The target is an HTH iclR-type domain-containing protein from Pseudonocardiaceae.

Target sequence: MQVDERELLRARSVAIFGNRYVAEVVLAIAALAPRAEDRVTVRMLATRTGLADNLVRPVIRRLVEAGVLRSLPQERPRGASYHQVHFGEGVWEALTSTCRLLHRSA

Starting binder sequence: QRERERDRDRDRERSRARERRKLRKLAAIRAILRRAAKFVREQFRKASEEELEIYIEIAESLLVFFESLIDQLLSEQ

The two are predicted to dock like this:
Amino acid sequence: MQVDERELLRARSVAIFGNRYVAEVVLAIAALAPRAEDRVTVRMLATRTGLADNLVRPVIRRLVEAGVLRSLPQERPRGASYHQVHFGEGVWEALTSTCRLLHRSA
Amino acid sequence: QRERERDRDRDRERSRARERRKLRKLAAIRAILRRAAKFVREQFRKASEEELEIYIEIAESLLVFFESLIDQLLSEQ
Repeated sequence: MQVDERELLRARSVAIFGNRYVAEVVLAIAALAPRAEDRVTVRMLATRTGLADNLVRPVIRRLVEAGVLRSLPQERPRGASYHQVHFGEGVWEALTSTCRLLHRSA
Repeated sequence: QRERERDRDRDRERSRARERRKLRKLAAIRAILRRAAKFVREQFRKASEEELEIYIEIAESLLVFFESLIDQLLSEQ
């Protein structure tokens, strides 16, 4: 993704979702977790997007609160928190379609 | 009897917590909807003929997204 395309996507993410990073994090989740059994962490998404963990974590929290993602029980007390996409009701498909269109039109 | 009263209090507290979560989700959906409507309106005002097709697709995708969010919220009973 070129720099100018990325900044345009971020402006659109602010305009629609109220946060610069929602659209690109959603697209990263779609790339890393295409199936219901796939799992992602904040670190994996930060690596994929090139964003700092502290910019990704609020997006993940918001997606969990919205029921788009669910947090899995941690395997260790201080281990990574894994997340899975909730595929019910079609919310995820519609959100990713919107974000793909916002990216393509950049 | 006291145990039943404590159980009823816990049930009422859980019910109020669920209702607060639903209200917060509804407020968030409203905020995104208002932002999205403003965005679409501004893009249609500025758009060339070629750009209109893309913004129509974005608007349709947003409508599906909002419908799906509402359906998810209603199914959380």

All structures and binding outcomes here are computed predictions, not measurements.

Each design modifies the template, the best binder so far, beginning with the starting sequence. Binder I58, on helix 2, rests against target L101 and L102. What does I58Y do?

Prediction: The substitution is expected to hurt badly. The binder cannot be placed reliably on the target, perhaps because a long, rigid ring does not fit where isoleucine meets the leucines.

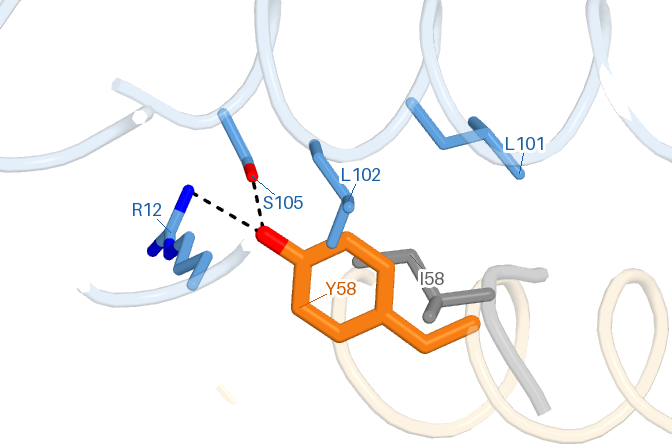
I58Y near target R12, L101, L102 and S105, with the old side chain gray, the new one orange and target residues blue. Dashes in these pictures mark polar contacts in a single prediction; some don't hold up in repeat predictions, and the text doesn't count them.

Binder I70 has no lasting target contact, while Q72 hydrogen-bonds to the backbone of target A66 and touches G67, E89 and V91. How do I70E and Q72F fare together?

Prediction: The pair is predicted to be highly deleterious, leaving the binding geometry uncertain. Phenylalanine's side chain cannot make that hydrogen bond, though a charge at 70 could also disturb the binder's own fold.

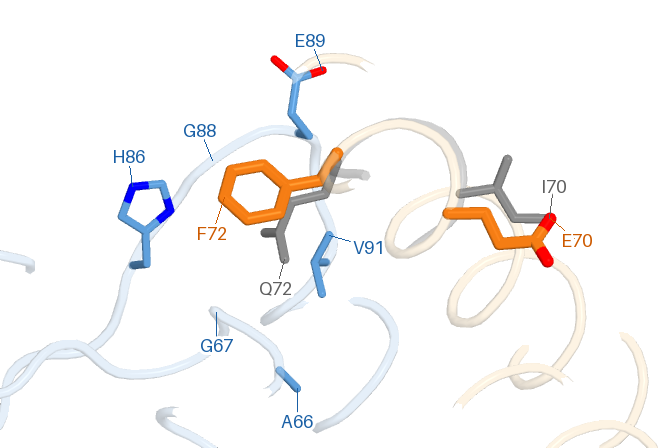
Q72F and I70E, with target A66, G67, E89 and V91.

On binder helix 1, R35 lies across target A15, I16 and G18. On helix 2, S68 touches target V91 and hydrogen-bonds to the E89 backbone. What follows from R35K with S68A?

Prediction: They are predicted to destabilize the complex greatly. K35 only grazes arginine's partners, and A68 keeps V91 but lacks a hydroxyl for the hydrogen bond. Either loss could matter, and keeping the positive charge at 35 does not protect this design.

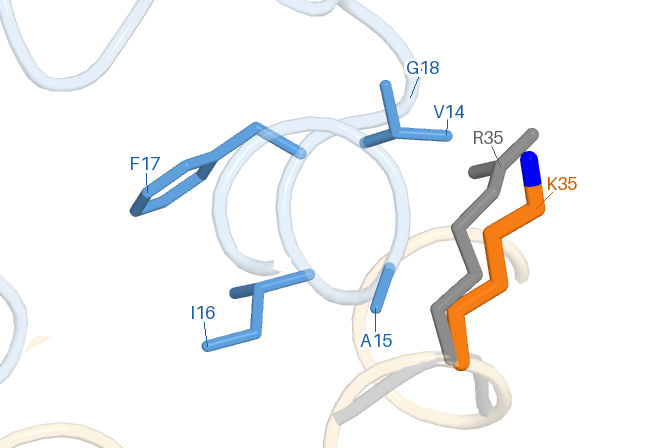
R35K beside target A15, I16 and G18.

Binder F65, on helix 2, sits against target V91, A94 and L95. What is the effect of F65L?

Prediction: It is expected to help, and this design becomes the template. L65 keeps A94 and L95 but leaves V91. Binder K25 reaches target A66, while binder V64 leaves A94, S68 loses its hydrogen bond, and D71 draws away from the like-charged target E89. The smaller hydrophobic side chain may let the helix settle more comfortably.

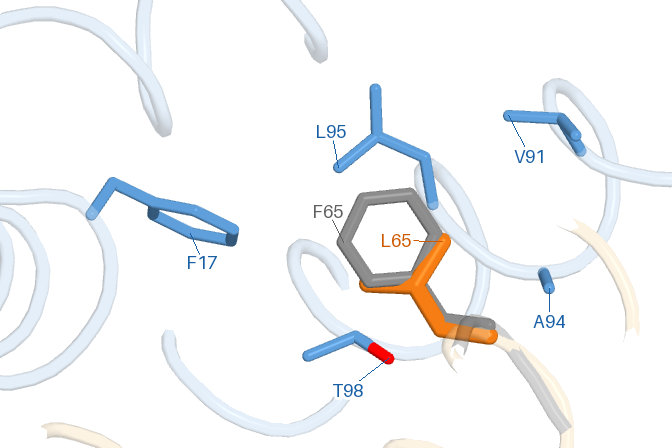
F65L among target V91, A94 and L95.

Binder L65 now contacts target A94 and L95, while Q72 bonds to the A66 backbone and touches E89 and V91. What happens with L65F and Q72T?

Prediction: The combination is predicted to be very harmful. F65 regains V91, but T72 loses the hydrogen bond and only brushes E89 and V91. The predicted drop exceeds the earlier gain from leucine, suggesting that threonine adds a cost, perhaps by being too short to reach A66.

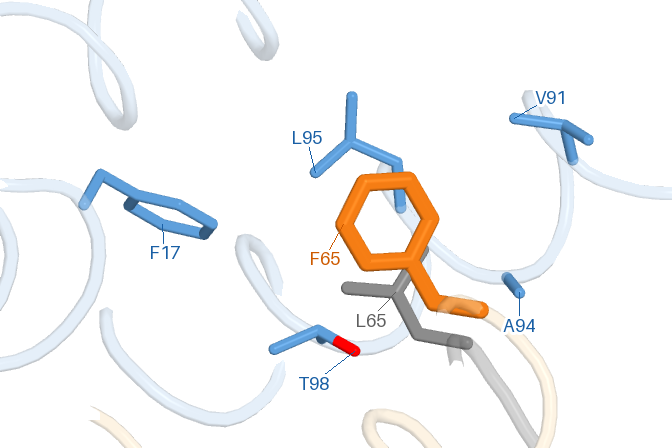
L65F among target V91, A94 and L95.

Binder D71, late in helix 2, has only a glancing contact with target E89. What does reversing its charge with D71R do?

Prediction: The reversal is predicted to be neutral, so the template stands. R71 stays just as marginal and forms no salt bridge. Opposite charges probably offer little when the side chains seldom meet.

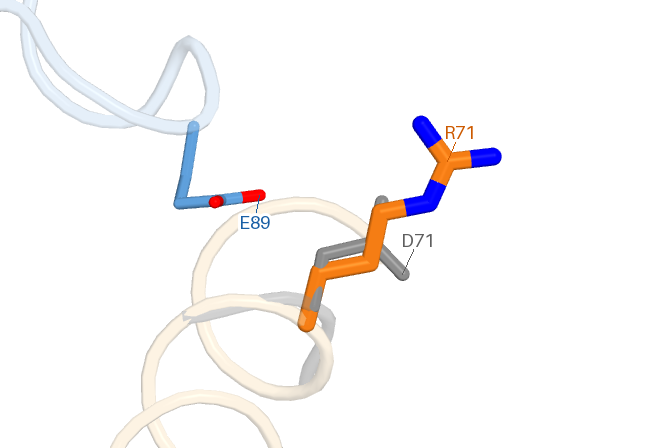
D71R and target E89.

What about D71W, which puts a large aromatic ring at that same loose contact with target E89?

Prediction: It is expected neither to help nor to hurt, and is not kept. W71 hardly meets E89. Elsewhere, binder I54 gains target S105 while K25 loses target A66. The ring apparently finds no surface to cover.

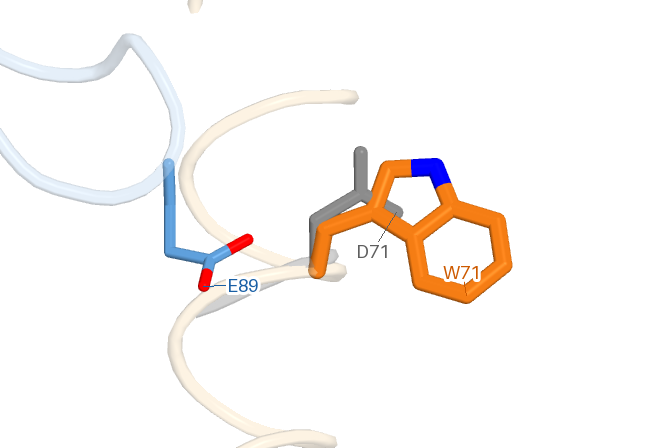
D71W and target E89.

In the template, binder R35 leans on target I16 and G18. How does R35M fare?

Prediction: This substitution is predicted to destabilize the complex severely, and no dependable arrangement emerges. Methionine is long and flexible but lacks arginine's flat, charged tip, which may suit the end of this target helix. With no accompanying substitution, this result ties the predicted loss to position 35.

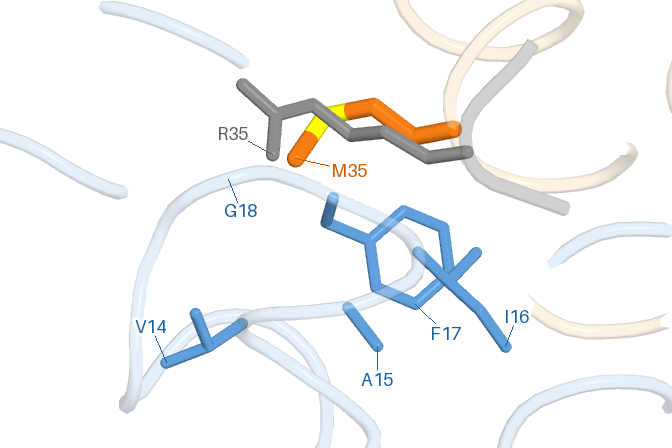
R35M beside target A15, I16 and G18.

Binder S61 and L62, midway along helix 2, both touch target T98, and S61 hydrogen-bonds to it. What do S61T and L62S do together?

Prediction: They are expected to hurt greatly, and the binder's position becomes uncertain. Threonine retains a hydroxyl but adds a methyl that might crowd T98, while serine at 62 gives up hydrophobic surface. Their effects cannot be separated.

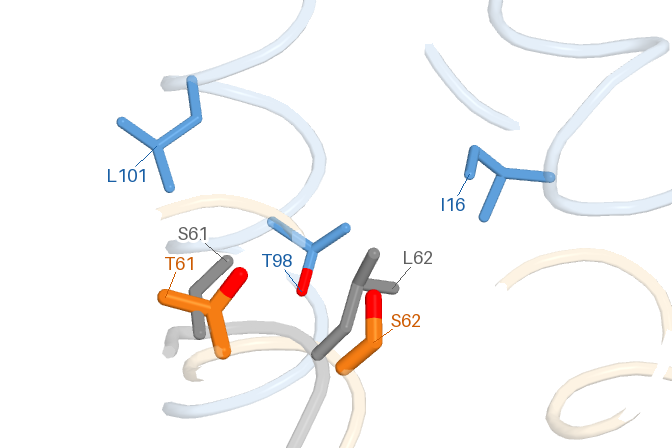
S61T and L62S, with target I16, T98 and L101.

Binder F39, on helix 1, covers target R12, A15 and I16, and S68 touches target V91. What comes of F39L with S68N?

Prediction: The design is predicted to be strongly deleterious. L39 retains only I16, which binder L62 now also touches. N68 contacts E89, G90 and V91 and hydrogen-bonds to the G90 backbone. Those additions may fail to offset the lost aromatic coverage, or asparagine may itself strain the fit against the loop.

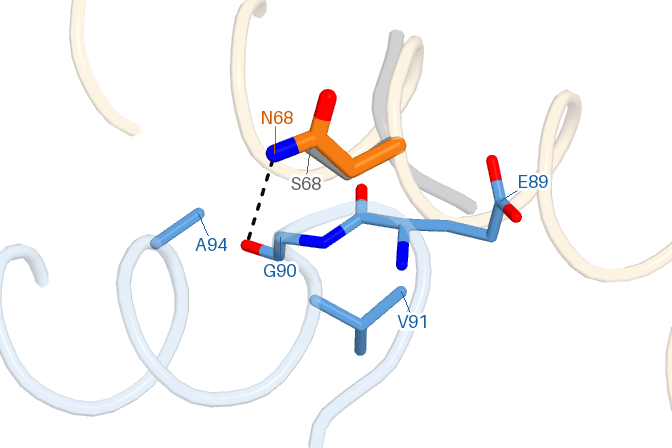
S68N beside target E89, G90 and V91.

Binder D71 still only skims target E89. What is the effect of D71E, which lengthens the side chain and keeps its charge?

Prediction: It is predicted to be harmless but brings no gain, so the template is unchanged. E71 has no persistent target contact. Binder L62 picks up target I16, and K25 loses target A66. Position 71 probably faces mostly solvent.

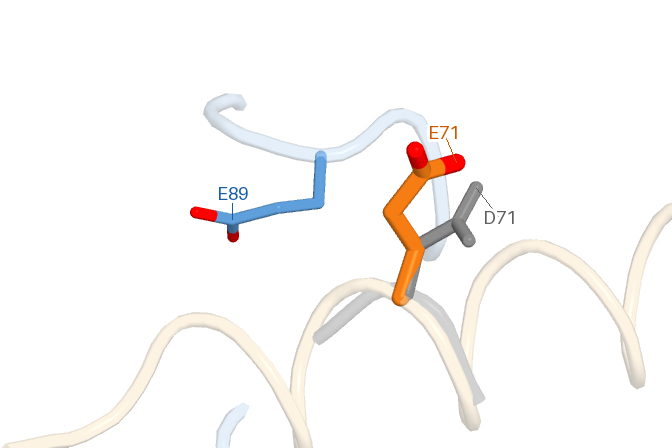
D71E and target E89.

With binder F39 against target R12, A15 and I16, and S68 against target V91, how do F39M and S68F perform?

Prediction: Together they are predicted to be very harmful, and no trustworthy model of the complex results. Methionine removes the broad ring at 39, while phenylalanine may crowd the target loop beside 68. Either could be responsible.

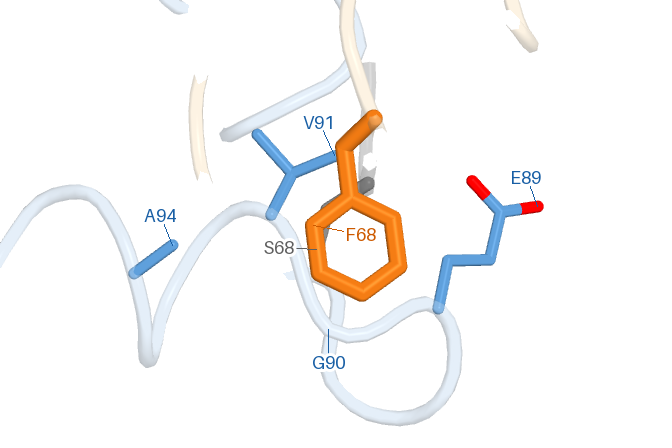
S68F beside target E89, G90 and V91.

Binder R35 contacts target I16 and G18, whereas D71 scarcely reaches target E89. What do R35S and D71Y do?

Prediction: They are predicted to destabilize the complex. S35 keeps I16 but loses G18, Y71 makes no regular contact, and binder I54 gains target S105. Given the tolerance at 71, losing arginine is the likelier cause. The contacts do not explain why the predicted damage is milder than with methionine.

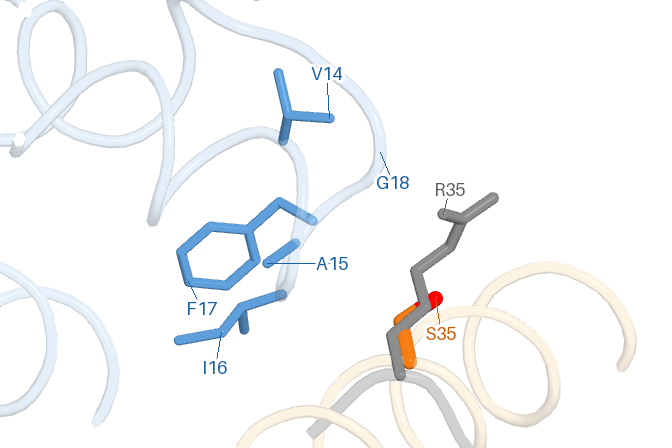
R35S beside target A15, I16 and G18.

Binder S61 hydrogen-bonds to target T98, and S75, near the end of helix 2, touches target E89. What happens with S61R and S75R?

Prediction: The pair is expected to hurt. R75 forms a salt bridge with E89. R61 still touches T98, but its hydrogen bond moves to target S97 and its charge approaches target R104. Repulsion and the lost bond to T98 may outweigh the new salt bridge.

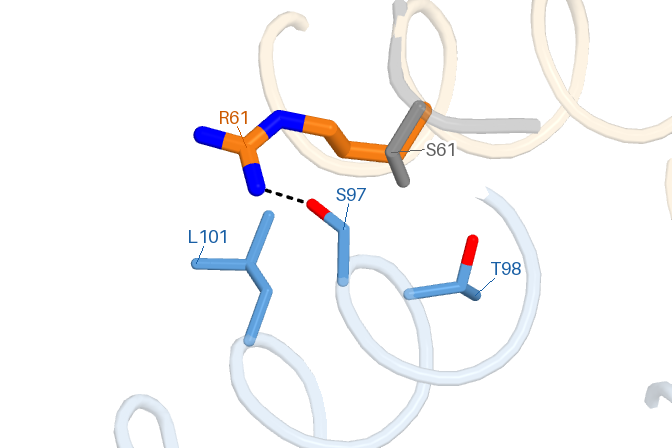
S61R beside target S97, T98 and L101.

Binder E57, on helix 2, lies against target L101. What does E57S change?

Prediction: It is predicted to be neutral and is not carried forward. S57 still touches L101, suggesting that this contact needs neither a long side chain nor a negative charge.

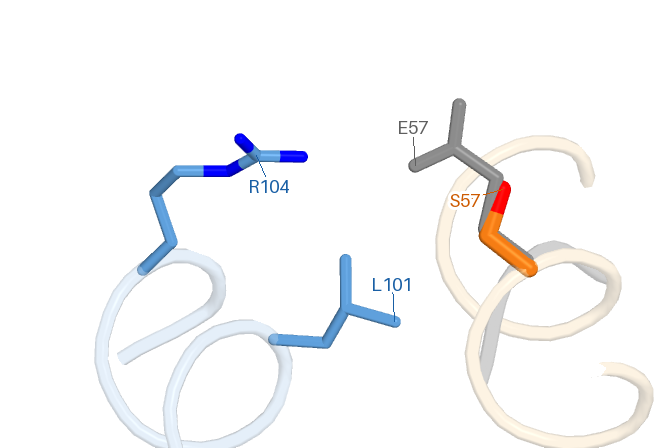
E57S near target L101 and R104.

Binder F39 rests on target R12, A15 and I16, and D71 lies at the fringe of target E89. What is the result of F39W with D71N?

Prediction: The pair is predicted to stabilize the complex, and both substitutions enter the template. W39 keeps phenylalanine's partners and adds target L102, while N71 remains peripheral. Binder I54 and V64 gain target S105 and A94, respectively, and K25 loses target A66. The larger ring plausibly helps by spanning two target helices, though neither substitution is tested alone.

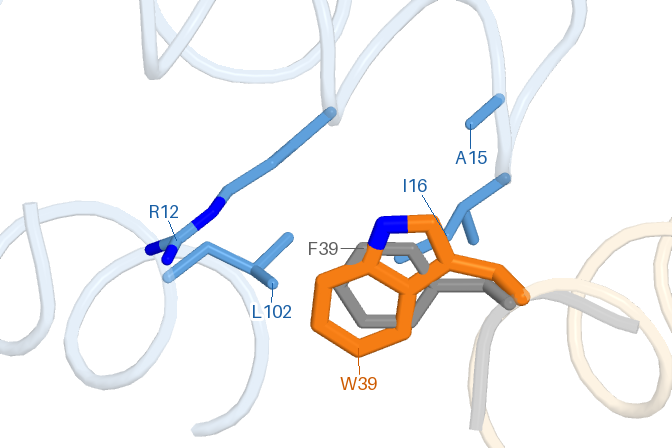
F39W among target R12, A15, I16 and L102.

Binder R4, early in helix 1, makes no sustained target contact, and I54, on helix 2, touches target S105. How do R4P and I54H fare?

Prediction: They are predicted to be neutral together, and the template stays. P4 remains off the interface. H54 touches target R104 and A106 and hydrogen-bonds to the R104 backbone. Binder E51 also reaches A106, and the S61 backbone bonds to target T98. Contacts at the target's exposed end may be worth little.

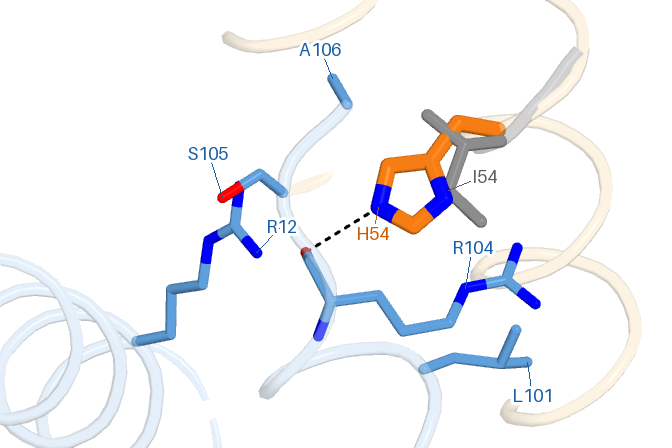
I54H near target R104, S105 and A106.

The best design overall carries F39W, F65L and D71N, and is predicted to bind far better than the starting binder.

Final binder sequence: QRERERDRDRDRERSRARERRKLRKLAAIRAILRRAAKWVREQFRKASEEELEIYIEIAESLLVLFESLINQLLSEQ

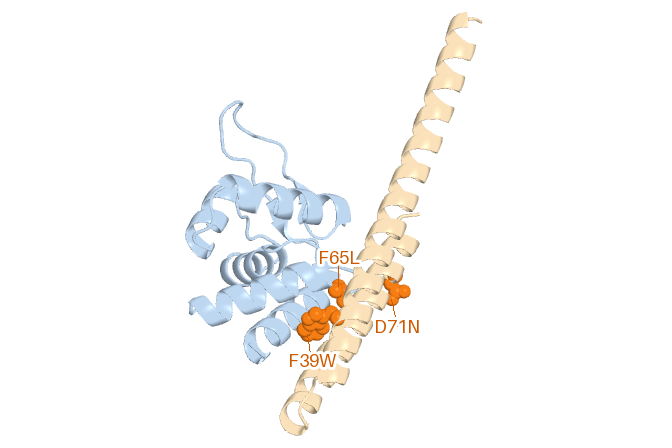
The final complex, with the target pale blue, the binder pale orange and side chains that differ from the start as orange spheres.

Against this target, the predictions favor a largely hydrophobic interface built from two binder helices. On helix 1, they favor arginine at 35, against target A15, I16 and G18, and a broad aromatic at 39, with tryptophan reaching from target R12, A15 and I16 to L102. On helix 2, they favor aliphatic side chains: I58 on target L101 and L102, L62 on T98, and leucine over phenylalanine at 65, on A94 and L95. Binder V64 and L69 extend this surface but are never varied.

The favored polar residues are a small S61 bonding to target T98, a small S68 beside V91, and Q72 reaching the A66 backbone, although all are changed only in paired substitutions. Binder positions 57 and 71 appear tolerant, as does 54 on more limited evidence. The predictions argue against tyrosine at 58 and replacing R35 and, less directly, against shrinking 39 or 62, enlarging 61 or 68, and giving up Q72. An added hydrogen bond or salt bridge at the edge is not expected to make up for disturbing these central contacts.